# Editing a minibinder against a Thermosulfurimonas nucleotidyltransferase domain-containing protein

A loop proline, its rigid nonpolar ring set amid largely polar and acidic residues, distinguished the binding site on this target, a nucleotidyltransferase domain-containing protein from Thermosulfurimonas.

Target sequence: MVAPREIQNVEDLREFLRRFVLGRRVRIYLFGSRARGDSTETSDVDLALEGPPEEVRRLLVELSEICEESCLPQKVDLVDLNLVEESFRQRVRKEGILWAP

Starting 90-residue minibinder: MRWEDLTPEQQERFKRRLRELADRLDIRPFVAWVREKRAEDPDYNPPNREMRRAFLREIGIREGSSAAEFFEEIARTPKGNDGRLYRLVQ

A model of the two together, with the target as the first chain:
Amino acid sequence: MVAPREIQNVEDLREFLRRFVLGRRVRIYLFGSRARGDSTETSDVDLALEGPPEEVRRLLVELSEICEESCLPQKVDLVDLNLVEESFRQRVRKEGILWAP
Amino acid sequence: MRWEDLTPEQQERFKRRLRELADRLDIRPFVAWVREKRAEDPDYNPPNREMRRAFLREIGIREGSSAAEFFEEIARTPKGNDGRLYRLVQ
């Protein structure tokens, strides 16, 4: 389906994620320094996933492996929004950038 | 060698060495290194894990050493299902 080797930079990751969640009830938000606009090229990519708990857990495993097999050198941090405090969840929804779908 | 078998002086020297390595071992130099490799060879795109190993080799960090393990811990994407899907660092 999708070739992890085609993911070489942060924009490639965003495009991949949009296709990856098609047909799934999951949203992915960018948060952290890249969402705030105070990041550099080397900054981590902080992603938060929102959706049914079982689907999010499966996607986290799949995405972790895809990122390790990708050509993206930046660290990707994956957050399950079902496991965070409500205040953090609200902050991501308010301040994050919807990346997928 | 066991940590409790070390004298306080030996323990402190070991901690200092690890701090010096940690100050140089960061994801940012790795990302910059990949950028330079791609500037020299636009087709350079091995998997991330392979790139990390090549980077560590180039800066003189042996595979399997504690420094290599430390770098992998800070660089890899966390796996799901192990009960640590999320670090709540905010």
């Amino acid at each position: 389906m999708v070739a992890p080797r085609e993911i070489q930079n942060v924009e490639d990751l965003r495009e991949f994620l949009r296709r990856f969640v098609l047909g799934r009830r999951v949203r992915i938000y960018l948060f952290g320094s890249r969402a705030r606009g105070d990041s550099t090229e080397t900054s981590d990519v902080d992603l938060a996933l929102e959706g049914p708990p079982e689907e999010v857990r499966r996607l986290l495993v799949e995405l972790s492996e895809i990122c390790e097999e990708s050509c993206l050198p930046q660290k990707v941090d994956l957050v399950d929004l079902n496991l965070v405090e409500e205040s953090f969840r609200q902050r991501v929804r308010k301040e994050g950038i919807l990346w997928a779908p | 060698m066991r940590w409790e078998d070390l004298t306080p002086e030996q323990q402190e020297r070991f901690k200092r060495r690890l701090r010096e390595l940690a100050d140089r071992l960061d994801i940012r130099p790795f990302v910059a290194w990949v950028r330079e490799k791609r500037a020299e060879d636009p087709d350079y795109n091995p998997p991330n894990r392979e790139m990390r190993r090549a980077f560590l080799r180039e800066i003189g960090i042996r595979e399997g050493s504690s420094a290599a393990e430390f770098f992998e811990e800070i660089a890899r994407t966390p796996k799901g299902n192990d009960g640590r899907l999320y670090r709540l660092v905010q």

All structures, and all gains or losses in binding, were computed rather than measured. Each trial edited the parent sequence, meaning the best design so far. Residues are the binder's unless marked as the target's.

## F to H at position 30, N to D at 48, L to G at 88

F30 rested on target P73, N48 hydrogen-bonded to the backbone of target S70 and L72, and L88 had no steady contact. The variant was a poorer predicted binder. It could not be placed confidently, leaving the responsible edit unknown.

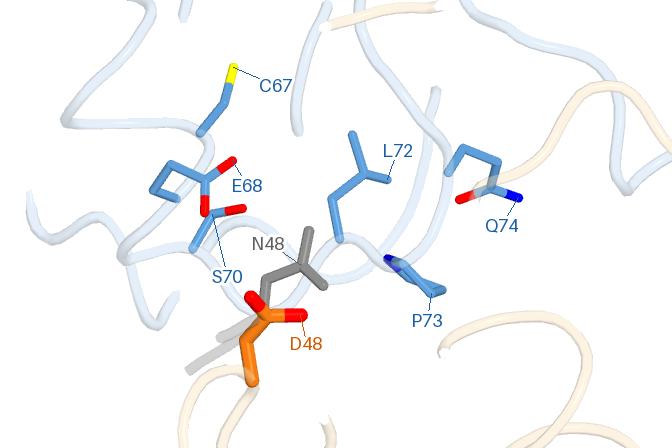
N to D at position 48, overlaid on the parent pose near target S70 and L72 (old side chain gray, new orange, target blue). The close-ups each come from a single predicted structure, whose polar contacts are dashed; the text follows the consensus of the predictions, so the two can differ.

## P to W at position 47, R to Y at 49, Y to D at 86

P47 lay against target R5 and E69, R49 grazed target E68, and Y86 met target V79 and V84. Together these edits were expected to hurt. No reliable pose emerged, though aspartate seemed ill suited to the nonpolar valines.

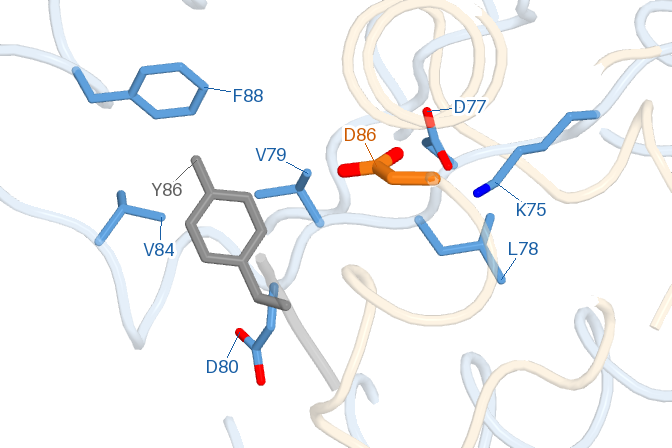
Y to D at position 86, overlaid on the parent pose near target V79 and V84.

## V to A at position 31

In helix 1, V31 nestled among target T42, P73 and Q74. Shortening it was predicted to be damaging. The pose became uncertain, perhaps because alanine left that space underfilled.

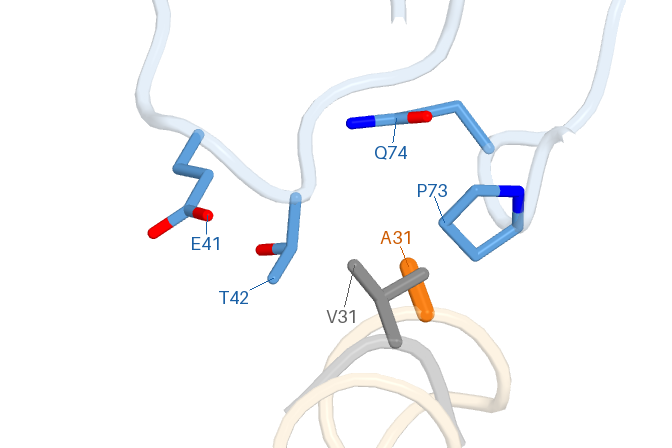
V to A at position 31, beside target T42, P73 and Q74.

## F to S at position 30, N to T at 45, Y to M at 86

Loop residue N45 touched target Q8 and C71, while F30 met the target's proline and Y86 its valines. A poorer predicted binder resulted, without a dependable pose. Losing two aromatic surfaces may have contributed.

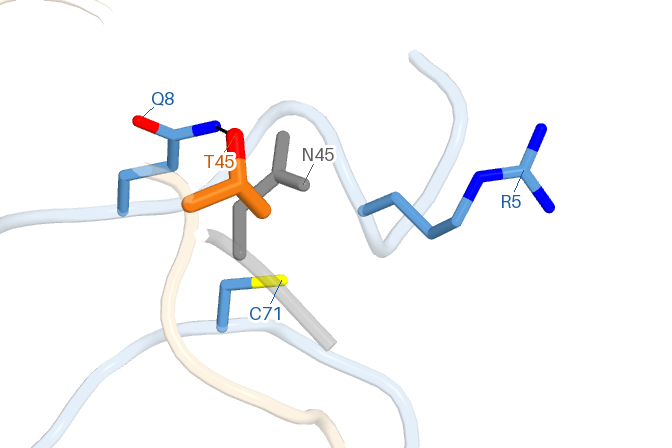
N to T at position 45, beside target Q8 and C71.

## P to Y at position 47

This trial changed only the proline preceding helix 2, which contacted target R5 and E69. Tyrosine was expected to hurt. Placement was uncertain, as with tryptophan earlier, suggesting that this loop needed proline's compactness or rigidity.

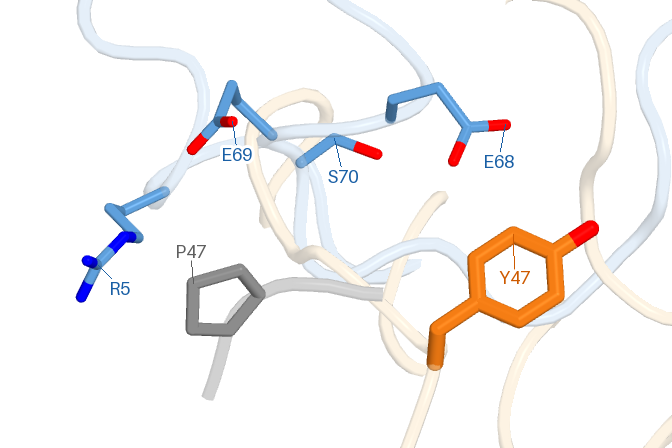
P to Y at position 47, overlaid on the parent pose near target R5 and E69.

## M to R at position 51

M51, in helix 2, leaned on target C71. Arginine was predicted to be tolerated but was not carried forward. Its long aliphatic stem might have substituted for methionine, although no trustworthy pose supported this.

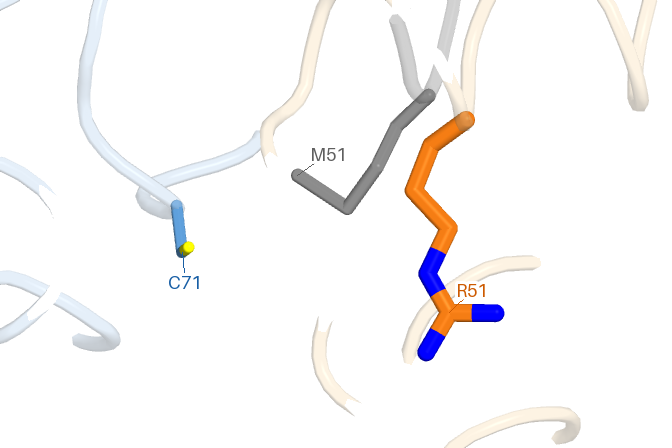
M to R at position 51, beside target C71.

## A to R at position 32, D to W at 82

Neither A32 in helix 1 nor D82 in helix 4 steadily touched the target. The pair made a better predicted binder, which became the parent sequence. R32 only brushed target T42, W82 found no steady partner, and T77 and P78 lost contacts involving target S64, C67 and E68. These changes did not explain the gain.

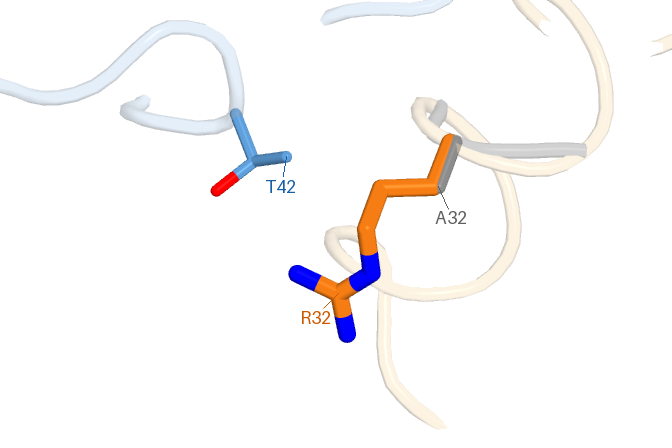
A to R at position 32, beside target T42.

## R to A at position 38, P to E at 78

R38 hydrogen-bonded to the backbone of target Q8 and C71, while P78 skimmed target K75 and D77. The combination was predicted to be severely damaging, and its pose was unresolved. Possible causes were alanine's lack of side-chain hydrogen bonds and repulsion between glutamate and target D77.

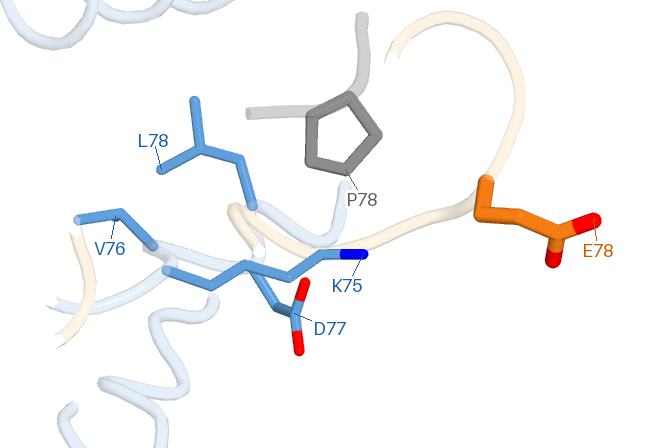
P to E at position 78, overlaid on the parent pose near target K75 and D77.

## V to S at position 31

Serine replaced the valine lying against target T42, P73 and Q74. This was a far poorer predicted binder, with no convincing placement. Taken with alanine, it implied a need for valine's branched, nonpolar bulk.

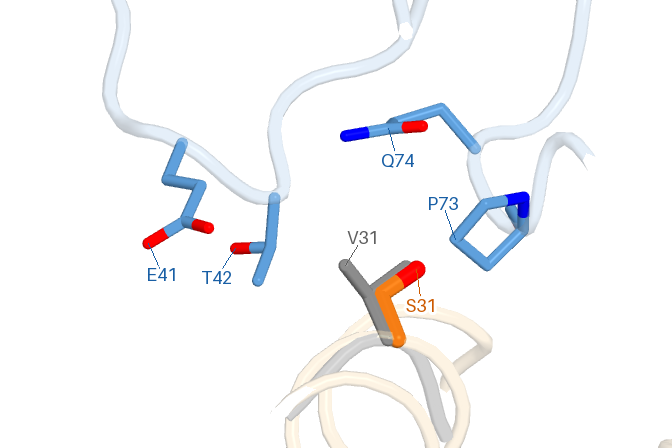
V to S at position 31, beside target T42, P73 and Q74.

## R to K at position 32, R to N at 38, I to Q at 74

R32 grazed target T42, R38 bridged target Q8 and C71, and the I74 backbone hydrogen-bonded to target K75. The edits were expected to hurt. New contacts could not be assigned, but asparagine may have lacked the reach of R38.

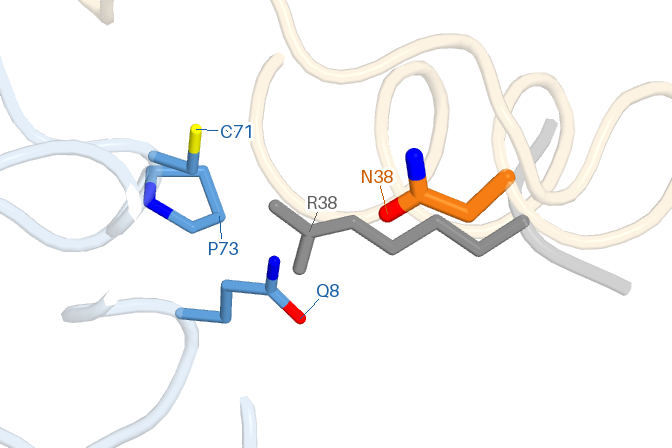
R to N at position 38, beside target Q8 and C71.

## F to N at position 30, N to A at 45, R to N at 76

F30 met target P73, N45 touched target Q8 and C71, and R76 lay along target E68. Shrinking all three was predicted to be highly damaging. Without a reliable pose, lost packing remained only a plausible explanation.

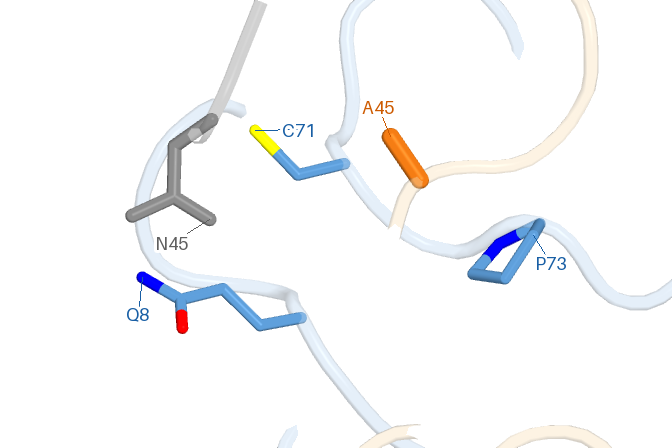
N to A at position 45, overlaid on the parent pose near target Q8 and C71.

## F to M at position 30

Here the aromatic ring against target P73 gave way to a flexible nonpolar chain. The edit was expected to help greatly and entered the parent sequence. M30 kept the proline contact, R32 settled against target T42 and P47 against target E69, and N48 gained a backbone-to-backbone hydrogen bond with target E68. Methionine probably let the binder seat more closely while retaining a hydrophobic character that histidine, serine and asparagine lacked.

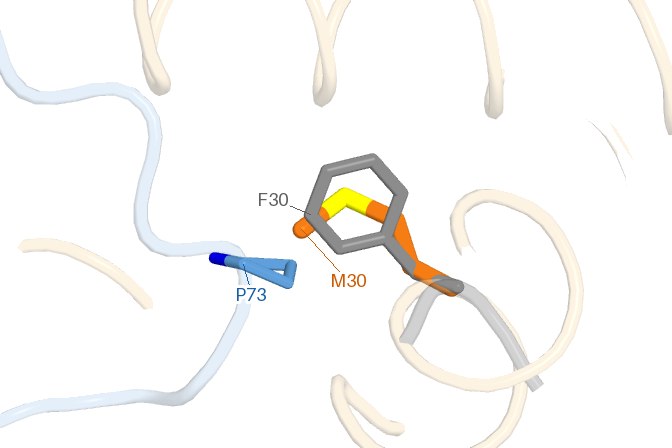
F to M at position 30, beside target P73.

## I to F at position 27, R to Q at 49, I to L at 74

I27 and the I74 backbone engaged target K75. R49 formed a backbone hydrogen bond with target E68 and a salt bridge with target E69. The variant was a poorer predicted binder. Of these contacts only the salt bridge disappeared, while R35 and R76 lost packing against target E41 and E68, respectively. The missing charge was a plausible cause, though not isolated.

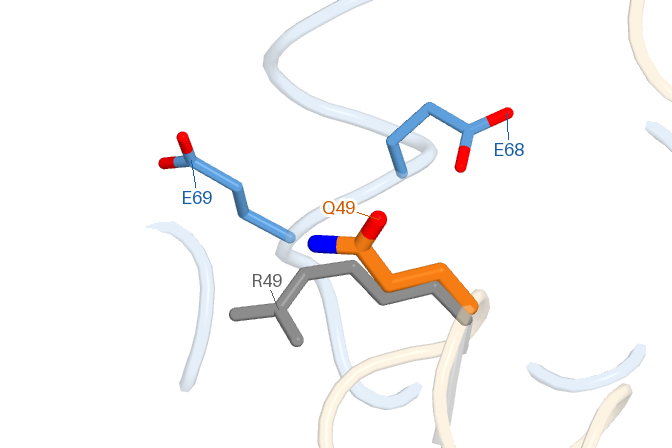
R to Q at position 49, beside target E68 and E69.

## R to E at position 24, D to F at 26, K to R at 37

All three sat in helix 1 without steady target contacts. Their replacement was predicted to be strongly advantageous and was carried forward. The new residues likewise lacked steady contacts, but R28 gained hydrogen bonds to target T40 and T42, and D23 approached the like-charged target D44. The benefit therefore seemed indirect, perhaps an adjustment of the helix, and could not be assigned to one edit.

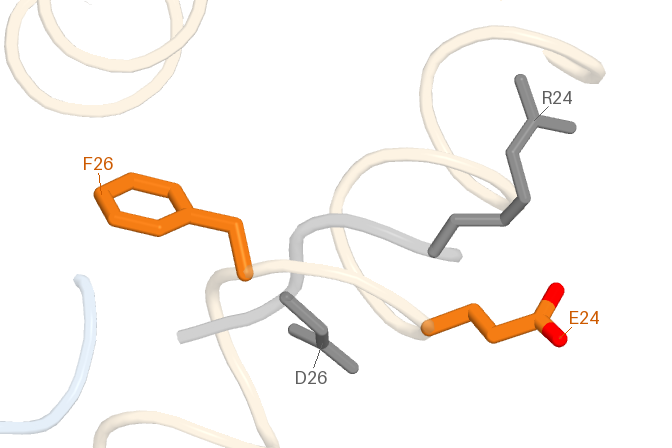
R to E at position 24 and D to F at 26, with the old binder overlaid on the new pose and no target residue near enough to draw.

## R to V at position 38, R to Q at 52, I to Y at 74

R38 held the backbone of target Q8 and C71, R52 formed a salt bridge with target E68, and the I74 backbone bonded to target K75. A far poorer predicted binder followed, with no dependable pose. Removing two interacting arginines probably contributed.

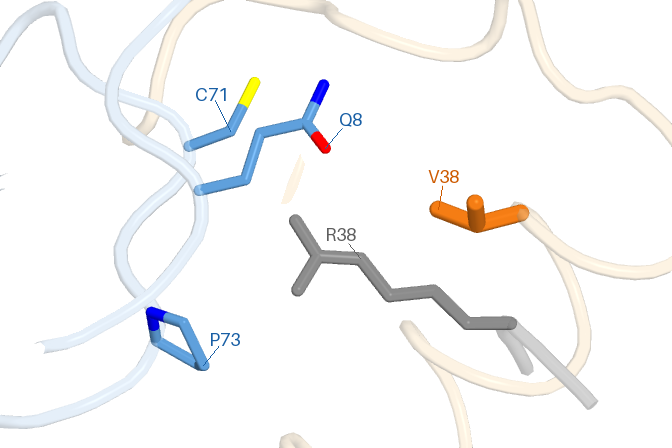
R to V at position 38, beside target Q8 and C71.

## R to L at position 76

R76, in helix 3, rested against target E68. Leucine was expected to hurt badly. It scarcely reached that glutamate, and R49 lost its packing against target E69. The A75 and T77 backbones lost their hydrogen bonds to target K75, although T77 gained a different one. A long, positive side chain beside the acidic target helix apparently supported the neighbouring contacts.

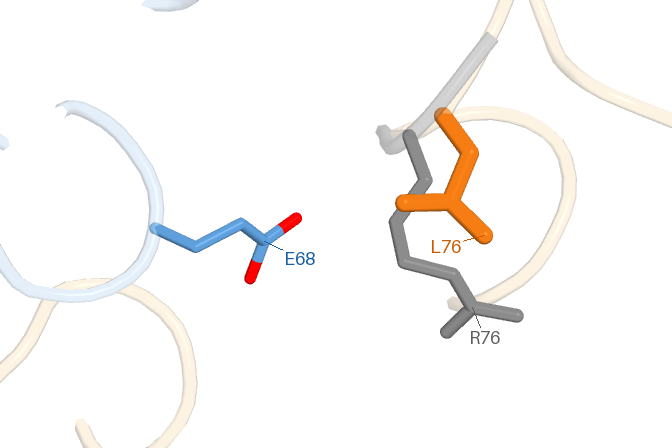
R to L at position 76, beside target E68.

## R to Y at position 38, R to E at 49, A to S at 75

R38 bonded to target Q8 and C71, R49 engaged target E68 and E69, and the A75 backbone bonded to target K75. The set was predicted to be very damaging. The pose was uncertain, but reversing a charge beside two glutamates and removing R38 were both likely liabilities.

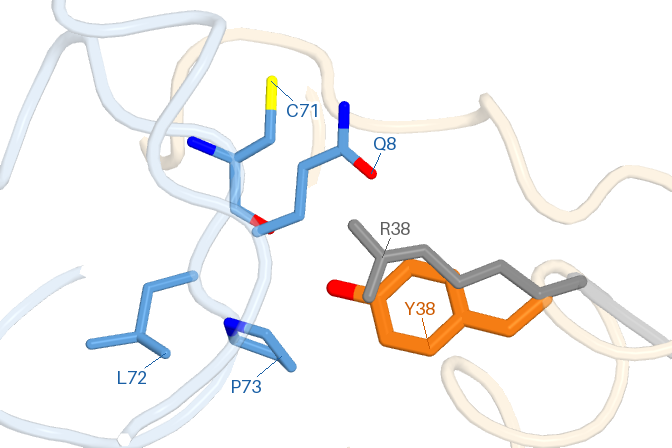
R to Y at position 38, overlaid on the parent pose near target Q8 and C71.

## The retained edits and the target's preferences

The best design, a far better predicted binder than the start, carried E24, F26, M30, R32, R37 and W82, and its interface was modelled with confidence.

Final sequence: MRWEDLTPEQQERFKRRLRELADELFIRPMVRWVRERRAEDPDYNPPNREMRRAFLREIGIREGSSAAEFFEEIARTPKGNWGRLYRLVQ

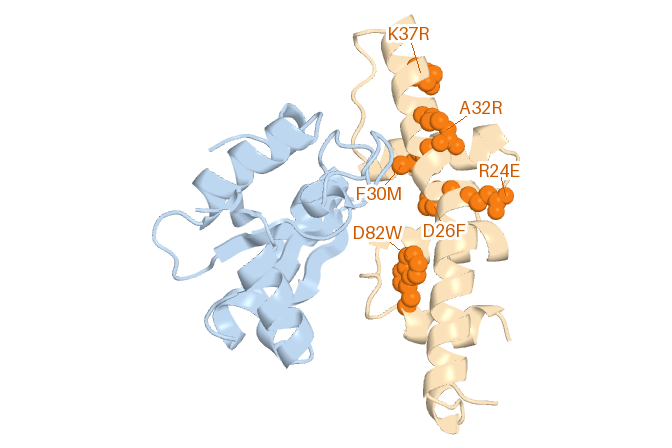
The final complex, with the target pale blue, the binder pale orange and side chains differing from the start as orange spheres.

The predictions favored nonpolar packing around target P73 from M30, V31, V34 and M51, with single edits supporting flexible methionine at 30 and valine at 31. Around this centre they favored long, positive side chains: R35 at target E41, R49 at target E69, R52 and R76 at target E68, and K79 at target D44 and D46. R28, R38 and N48 supplied hydrogen bonds, as did the backbone around position 75. Among these charged residues only R76 was edited alone, although every combination removing R38 was expected to hurt.

Edits outside the direct contacts could also improve predicted binding. The predictions disfavored small residues at 31, aromatics at 47 and leucine at 76 and, less certainly, polar residues at 30 and loss of arginine at 38 or 49.